Interviewer: The target is a DUF1330 domain-containing protein from Rhodobacterales: MAYVYVNLVLEDPETMAAYREKAGAALQKHGAKPLVSTPQQTVIEGTRDETGIGVILQFPDVEAAKAWIEDPELQETHALRRAAGQSAITLLA

The starting binder is a nanobody, numbered sequentially along its chain: EVQLLESGGGEVQPGGSLRLSCAASGFTFDNGLMSWYRQAPGKQREWVSTIDWGGRTFYAESVKGRFTISRDNAKNTLYLQMSSLRAEDTAVYYCAKEDPESPEFFVKGDLYWGQGTLVTVKP

This is the structural model for those sequences.
């Protein structure tokens, strides 16, 4: 199992909605599922960049996560996510 | 059960003002991502404004400076203050809700909708 942390500071709710209509199929294509979504990220220790919606995604393995982000058929979908706000995605391998 | 009930629509002259309300129930209102959409006759539904759980507000370019979205968490109510109304603002206005605490929020585009309230700006 591989886990991916998403931090998205929302800037364009309309574009976020458009992304969300496509995101489920894109993740399912690579065997991923959402485990956590929350607007309530609290920094318990240290400092970090601005937080927004925090998401934990589970992939079958690291290769699936990389295939998801690099999939040529999903680049338009990924562009919608990046247009919706400040999207930072970290693979926890 | 989620329920969203809009009110406050009506007829108004160009340049006039209206305040729309949306009474919400069946969910934790304070955490909701709340929006207004509108649909004019013969057109697709379009996004108008959003207010998030922290009170940040977002507006479509066509309404910036004229419309103000707000929320009253104590009353579970979303508002849209509309001013400087124009004929092109004529539409049915819908309250909509998304749940950012649902694990499916990031991957599912479904919105919960109210029944709408009609705003008519006379020519």
């Amino acid at each position: 199992m591989a886990y991916v942390y998403v931090n998205l500071v929302l800037e364009d709710p309309e574009t976020m909605a458009a992304y969300r209509e496509k995101a489920g199929a894109a993740l399912q294509k690579h065997g991923a599922k959402p485990l956590v979504s929350t607007p309530q990220q609290t920094v318990i220790e240290g400092t970090r960049d601005e937080t927004g919606i925090g998401v934990i995604l589970q992939f079958p393995d690291v290769e699936a996560a990389k295939a998801w982000i690099e999939d040529p058929e999903l680049q338009e979908t990924h562009a919608l996510r990046r247009a919706a706000g400040q999207s930072a995605i970290t693979l926890l391998a | 059960e989620v329920q969203l009930l809009e009110s406050g629509g009506g007829e108004v002259q160009p340049g006039g003002s209206l305040r729309l309300s949306c009474a919400a129930s069946g969910f934790t209102f304070d955490n909701g991502l709340m929006s207004w959409y509108r649909q004019a006759p013969g057109k697709q539904r379009e996004w108008v404004s959003t207010i998030d759980w922290g009170g940040r507000t977002f507006y479509a370019e066509s309404v910036k400076g004229r419309f103000t979205i707000s929320r009253d968490n104590a009353k579970n109510t979303l508002y849209l203050q509309m001013s400087s109304l124009r004929a092109e603002d004529t539409a049915v206005y819908y309250c909509a809700k998304e749940d950012p605490e649902s694990p499916e929020f990031f991957v599912k585009g479904d919105l919960y909708w109210g029944q709408g309230t009609l705003v008519t700006v006379k020519p």

Where do they meet?

Designer: The nanobody's CDR3 lies between a target helix bearing Met16, Tyr19 and Arg20 and strands bearing Val6, Ser37 and Val55. Its other loops and framework reach target Leu10, Pro13 and Pro39. All structures, and all verdicts on binding, are computed rather than measured. Each mutant is built on the best design so far, the template.

Interviewer: What do F58Y and V107Y do?

Designer: The mutant ranks level with the template, which stays. Binder Tyr58 keeps the contacts with target Glu11 and Pro13. Binder Tyr107 adds target Ala23 and retains the backbone hydrogen bond to Gly24, which needs no particular side chain.

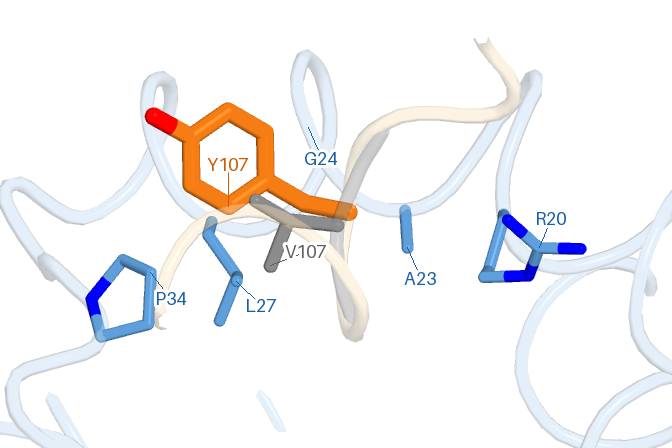
V107Y near target Ala23, Gly24, Leu27 and Pro34, with the old side chain gray, the new orange and the target's residues blue. Throughout, dashed lines are the polar contacts of just the one model drawn; some don't hold up in repeat predictions, and the text doesn't count them.

Interviewer: And F58G with F106L?

Designer: That ranks far lower, with no reliable placement on the target. Glycine removes the ring lying against target Pro13, while leucine shrinks the group nestled among target Val6, Met16, Tyr19 and Val55. Either loss could be responsible.

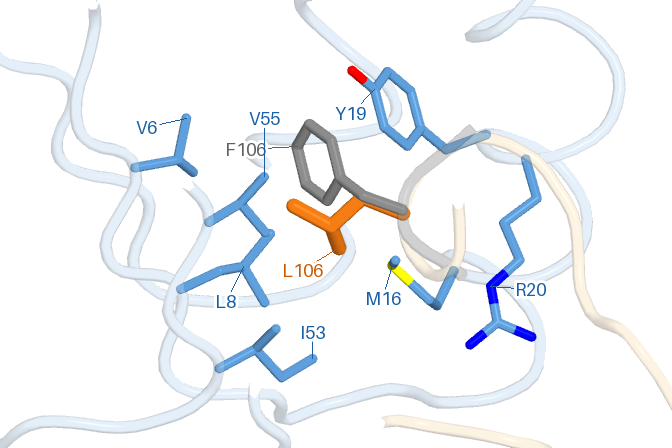
F106L among target Val6, Met16, Tyr19 and Val55.

Interviewer: What about E104G?

Designer: It is predicted to impair binding. Binder Glu104 only grazes target Pro34, so contacts explain little, and the mutant's pose is uncertain. Glycine may make the loop too flexible.

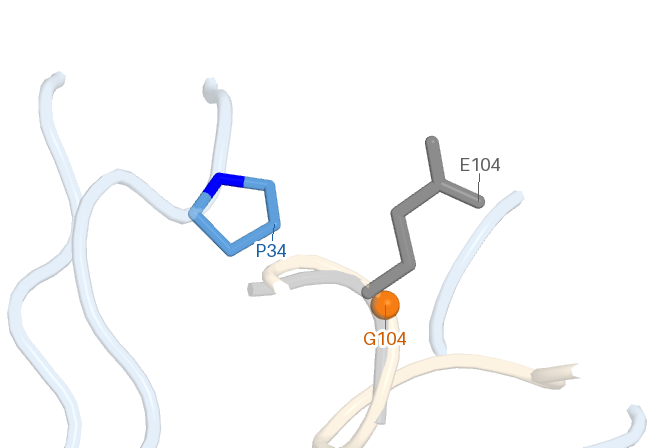
E104G beside target Pro34.

Interviewer: And P103V with E104L?

Designer: The pair is far inferior by the score. Binder Pro103 rests on target Leu35 in the template, but no trustworthy pose emerges for the mutant. Replacing a rigid proline and its charged neighbor may disturb the loop's shape.

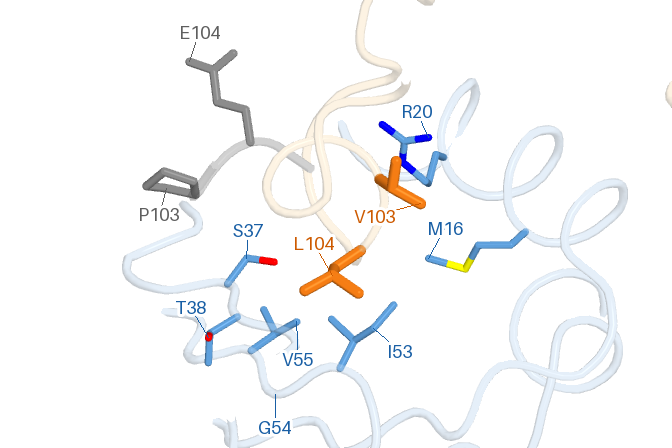
P103V and E104L laid onto the template's pose, near target Met16, Arg20, Ser37 and Ile53.

Interviewer: How do W53V and K108R fare?

Designer: Predicted binding is essentially unchanged, so neither is kept. Binder Val53 still meets target Pro39, trading Ile53 for Gln40, and several CDR3 contacts shift. Binder Arg108 bonds to target Arg20 through its backbone, just as lysine does.

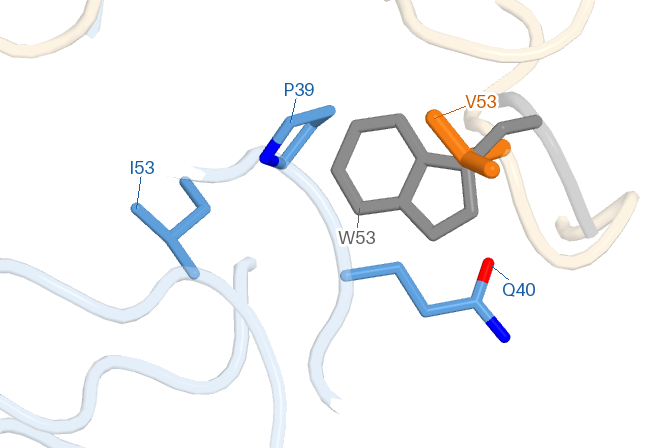
W53V near target Pro39, Gln40 and Ile53.

Interviewer: What if L33W accompanies F58Y?

Designer: They tie with the template, which stands. Binder Trp33 keeps target Leu10 and adds Ile53, and binder Tyr58 hydrogen-bonds to that leucine's backbone. Lost CDR3 contacts with target Ser37 and Pro39 may offset those gains.

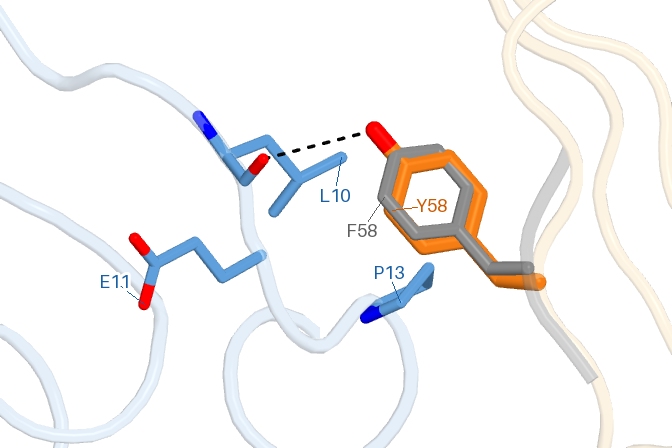
F58Y beside target Leu10, Glu11 and Pro13.

Interviewer: What does N31L do?

Designer: It ranks higher and becomes the template. In CDR1, Asn31 hardly reaches target Gln40, whereas leucine settles against it. A nonpolar side chain probably fits better along the glutamine's methylene groups.

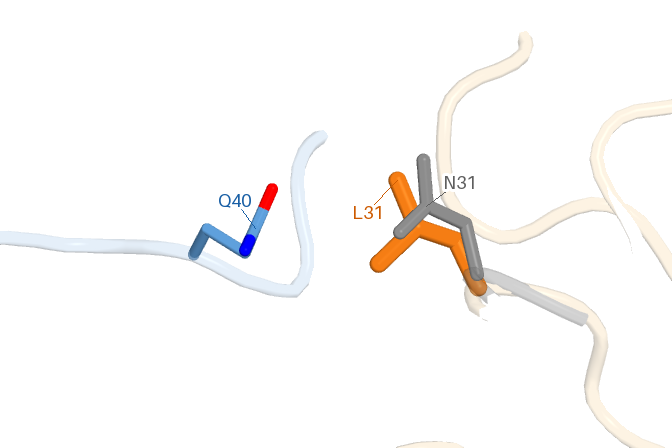
N31L beside target Gln40.

Interviewer: And F105W?

Designer: This mutant is predicted to bind more tightly and is carried forward. Binder Trp105 preserves the contacts with target Arg20 and Ile53 and adds Met16. The larger ring plausibly fills more space between helix and strand, although binder Val107 loses target Leu27.

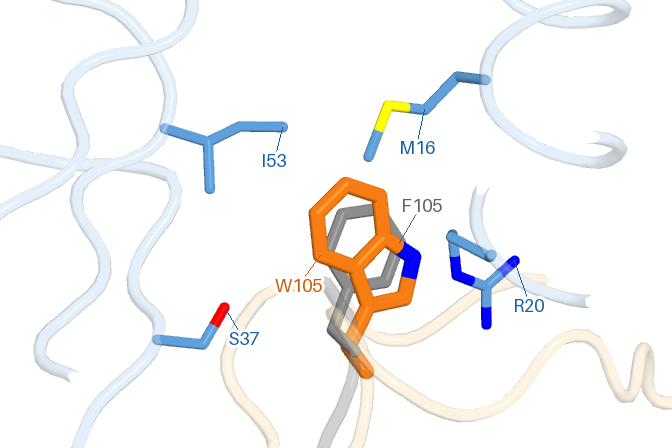
F105W among target Met16, Arg20, Ser37 and Ile53.

Interviewer: What about R56K with E101S?

Designer: Together they are superior by the score, and both enter the template. Binder Lys56 keeps arginine's hydrogen bond to the backbone of target Leu10. Binder Ser101 only skims target Pro39, where glutamate leaned on it. These contacts don't explain the gain, and neither change can be credited alone.

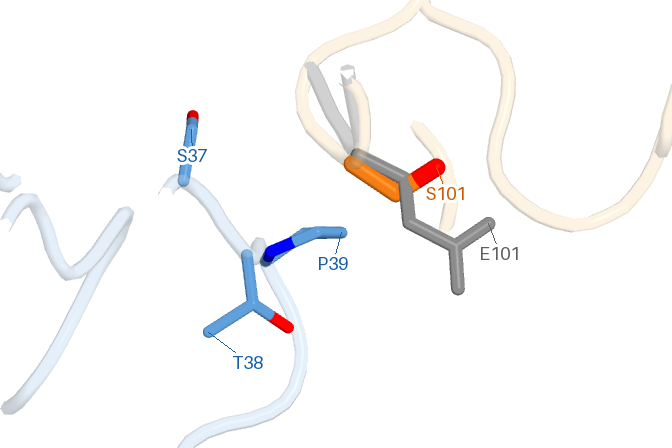
E101S near target Ser37, Thr38 and Pro39.

Interviewer: How does G109A fare?

Designer: It ranks about the same and is not adopted. Alanine lies against target Arg20 and Glu21, but glycine's backbone hydrogen bond to that arginine disappears, perhaps an even trade.

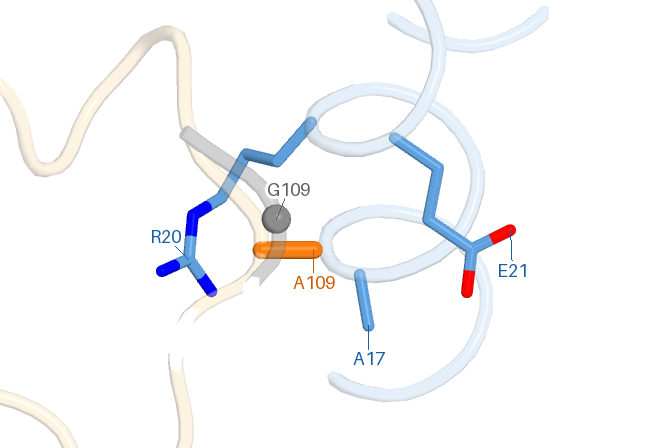
G109A near target Ala17, Arg20 and Glu21.

Interviewer: And S102L with K108E?

Designer: They are predicted to impair binding severely, leaving no dependable pose. In the template, binder Ser102 brushes target Ser37, and binder Lys108 bonds to target Arg20 through its backbone. Leucine might crowd the loop, or the charge reversal might unsettle it.

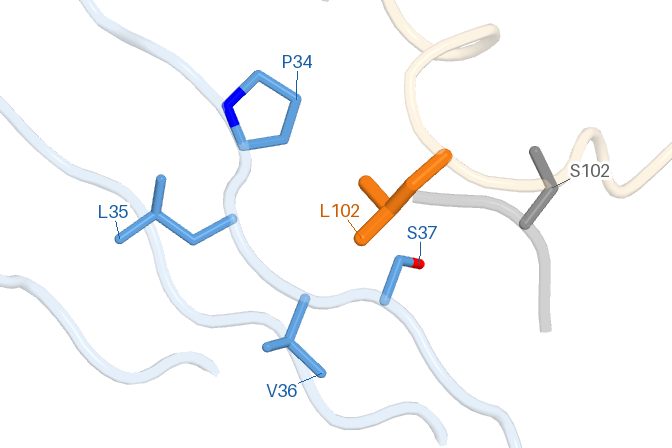
S102L beside target Pro34, Leu35, Val36 and Ser37.

Interviewer: What do L33A and S101N do?

Designer: The mutant ranks far lower. Binder Ala33 loses leucine's hold on target Leu10, while binder Asn101 remains as peripheral as serine. Binder Phe106 also loses target Leu27 and Leu57. Reduced hydrophobic contact is a plausible cause, though the changes can't be separated.

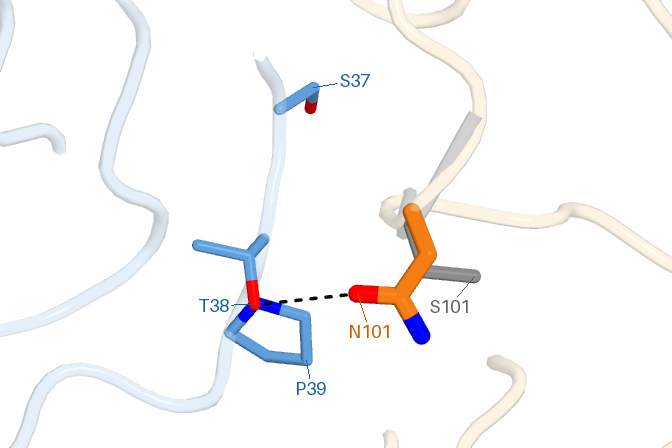
S101N near target Ser37, Thr38 and Pro39.

Interviewer: What about P100T with S102H?

Designer: That mutant is predicted to bind much more weakly. Binder Thr100 lacks proline's backbone hydrogen bond to target Thr38 and its contact with Ile53, while binder His102 stays at the edge of target Ser37. Binder Val107 also loses its bond to target Gly24, suggesting a wider shift in the loop.

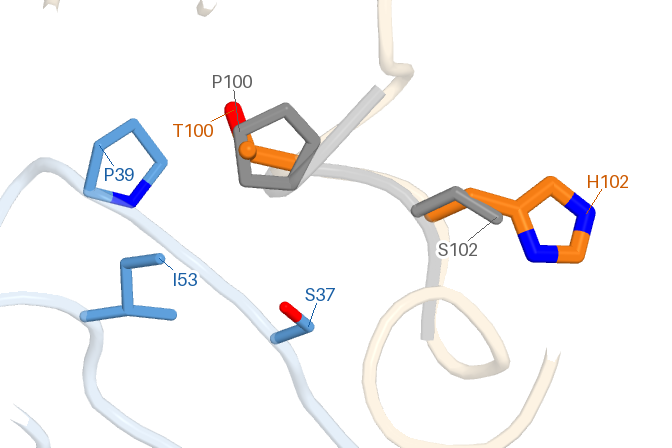
P100T and S102H near target Ser37, Pro39 and Ile53.

Interviewer: And T50W with F106I?

Designer: By the score, they are far inferior. Binder Ile106 keeps target Tyr19 and gains Pro34, but gives up Val6, Met16, Leu27, Val55 and Leu57, apparently reaching less deeply than phenylalanine. Binder Trp50 stays on target Pro13 and takes over Leu10 from binder Leu33, so it may contribute too.

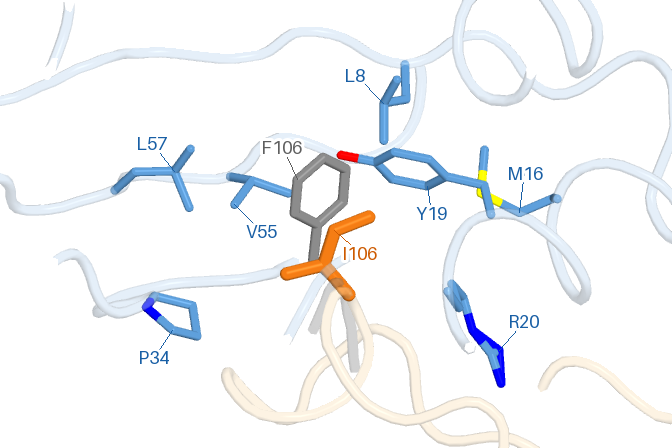
F106I among target Met16, Tyr19, Pro34, Val55 and Leu57.

Interviewer: What does E98D do?

Designer: Predicted binding holds steady, and the template keeps Glu98. The shorter aspartate still forms the salt bridge to target Arg20, suggesting that either acid supplies the charge.

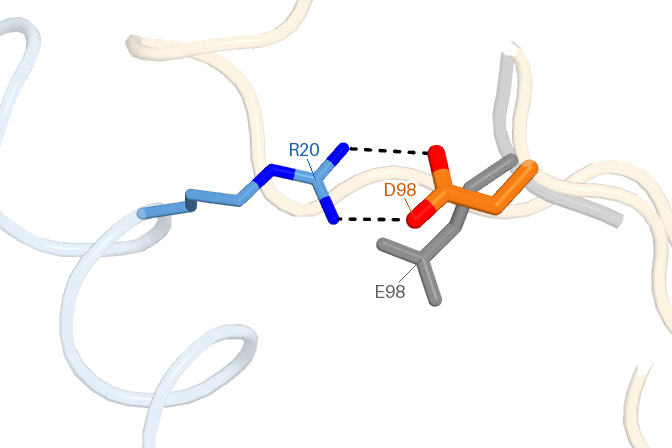
E98D beside target Arg20.

Interviewer: And D110P?

Designer: It ranks far lower, and its placement is unresolved. Binder Asp110 has only glancing contact with target Arg20, which hardly explains this. Proline may distort the backbone, or the lost negative charge may matter.

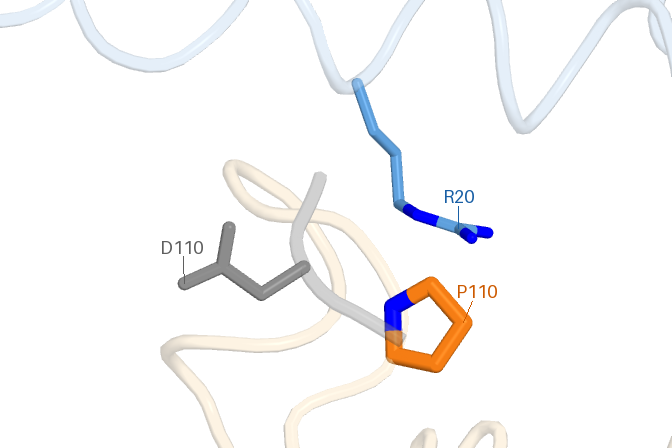
D110P beside target Arg20.

Interviewer: How does L31M fare?

Designer: It is equivalent by the score, so the template retains Leu31. Methionine covers target Pro39 and Gln40 as leucine now does, consistent with either nonpolar chain suiting this spot.

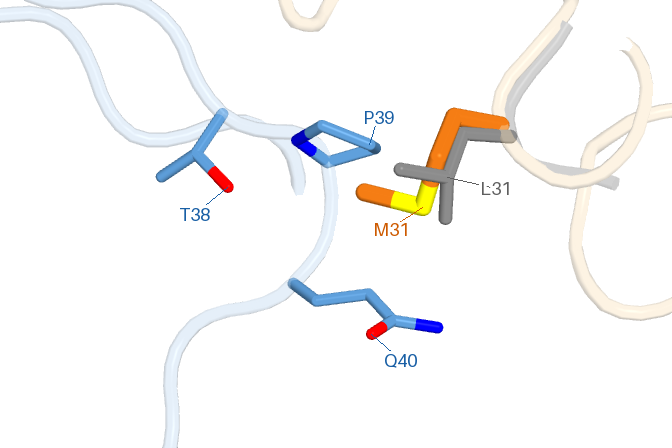
L31M near target Thr38, Pro39 and Gln40.

Interviewer: Which design is best overall?

Designer: The one carrying N31L, R56K, E101S and F105W ranks far higher than the start, with a confidently predicted interface: EVQLLESGGGEVQPGGSLRLSCAASGFTFDLGLMSWYRQAPGKQREWVSTIDWGGKTFYAESVKGRFTISRDNAKNTLYLQMSSLRAEDTAVYYCAKEDPSSPEWFVKGDLYWGQGTLVTVKP

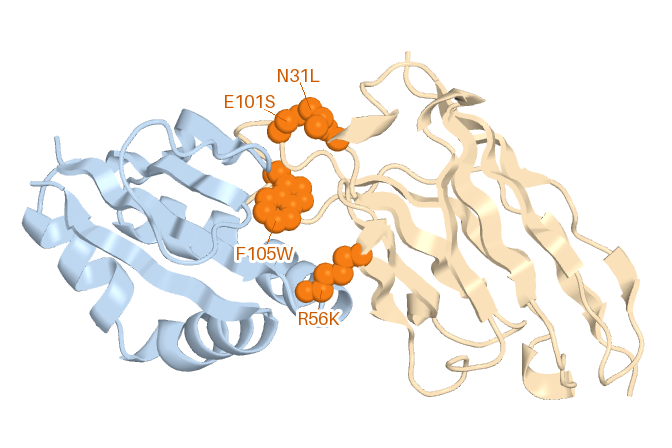
The final complex, with the target pale blue, the binder pale orange and the side chains changed from the start as orange spheres.

Interviewer: What does this target want from a binder?

Designer: The predictions favor large aromatics between its helix and strands: binder Trp105 against target Met16, Arg20 and Ile53, and binder Phe106 in the hydrophobic pocket. They also favor an acid at binder position 98 for target Arg20, leucine or methionine at 31, and a sizeable nonpolar group at 33 over target Leu10. Binder Lys56 and Ser101 are favored as a pair.

Much of the modelled interface uses CDR3 backbone hydrogen bonds, so loop shape probably matters. The predictions favor keeping binder Pro100, Ser102 and Pro103, and avoiding smaller groups at 33, 58 or 106 and an acid at 108, though that evidence comes from paired changes. Glycine at 104 and proline at 110 are each disfavored on their own.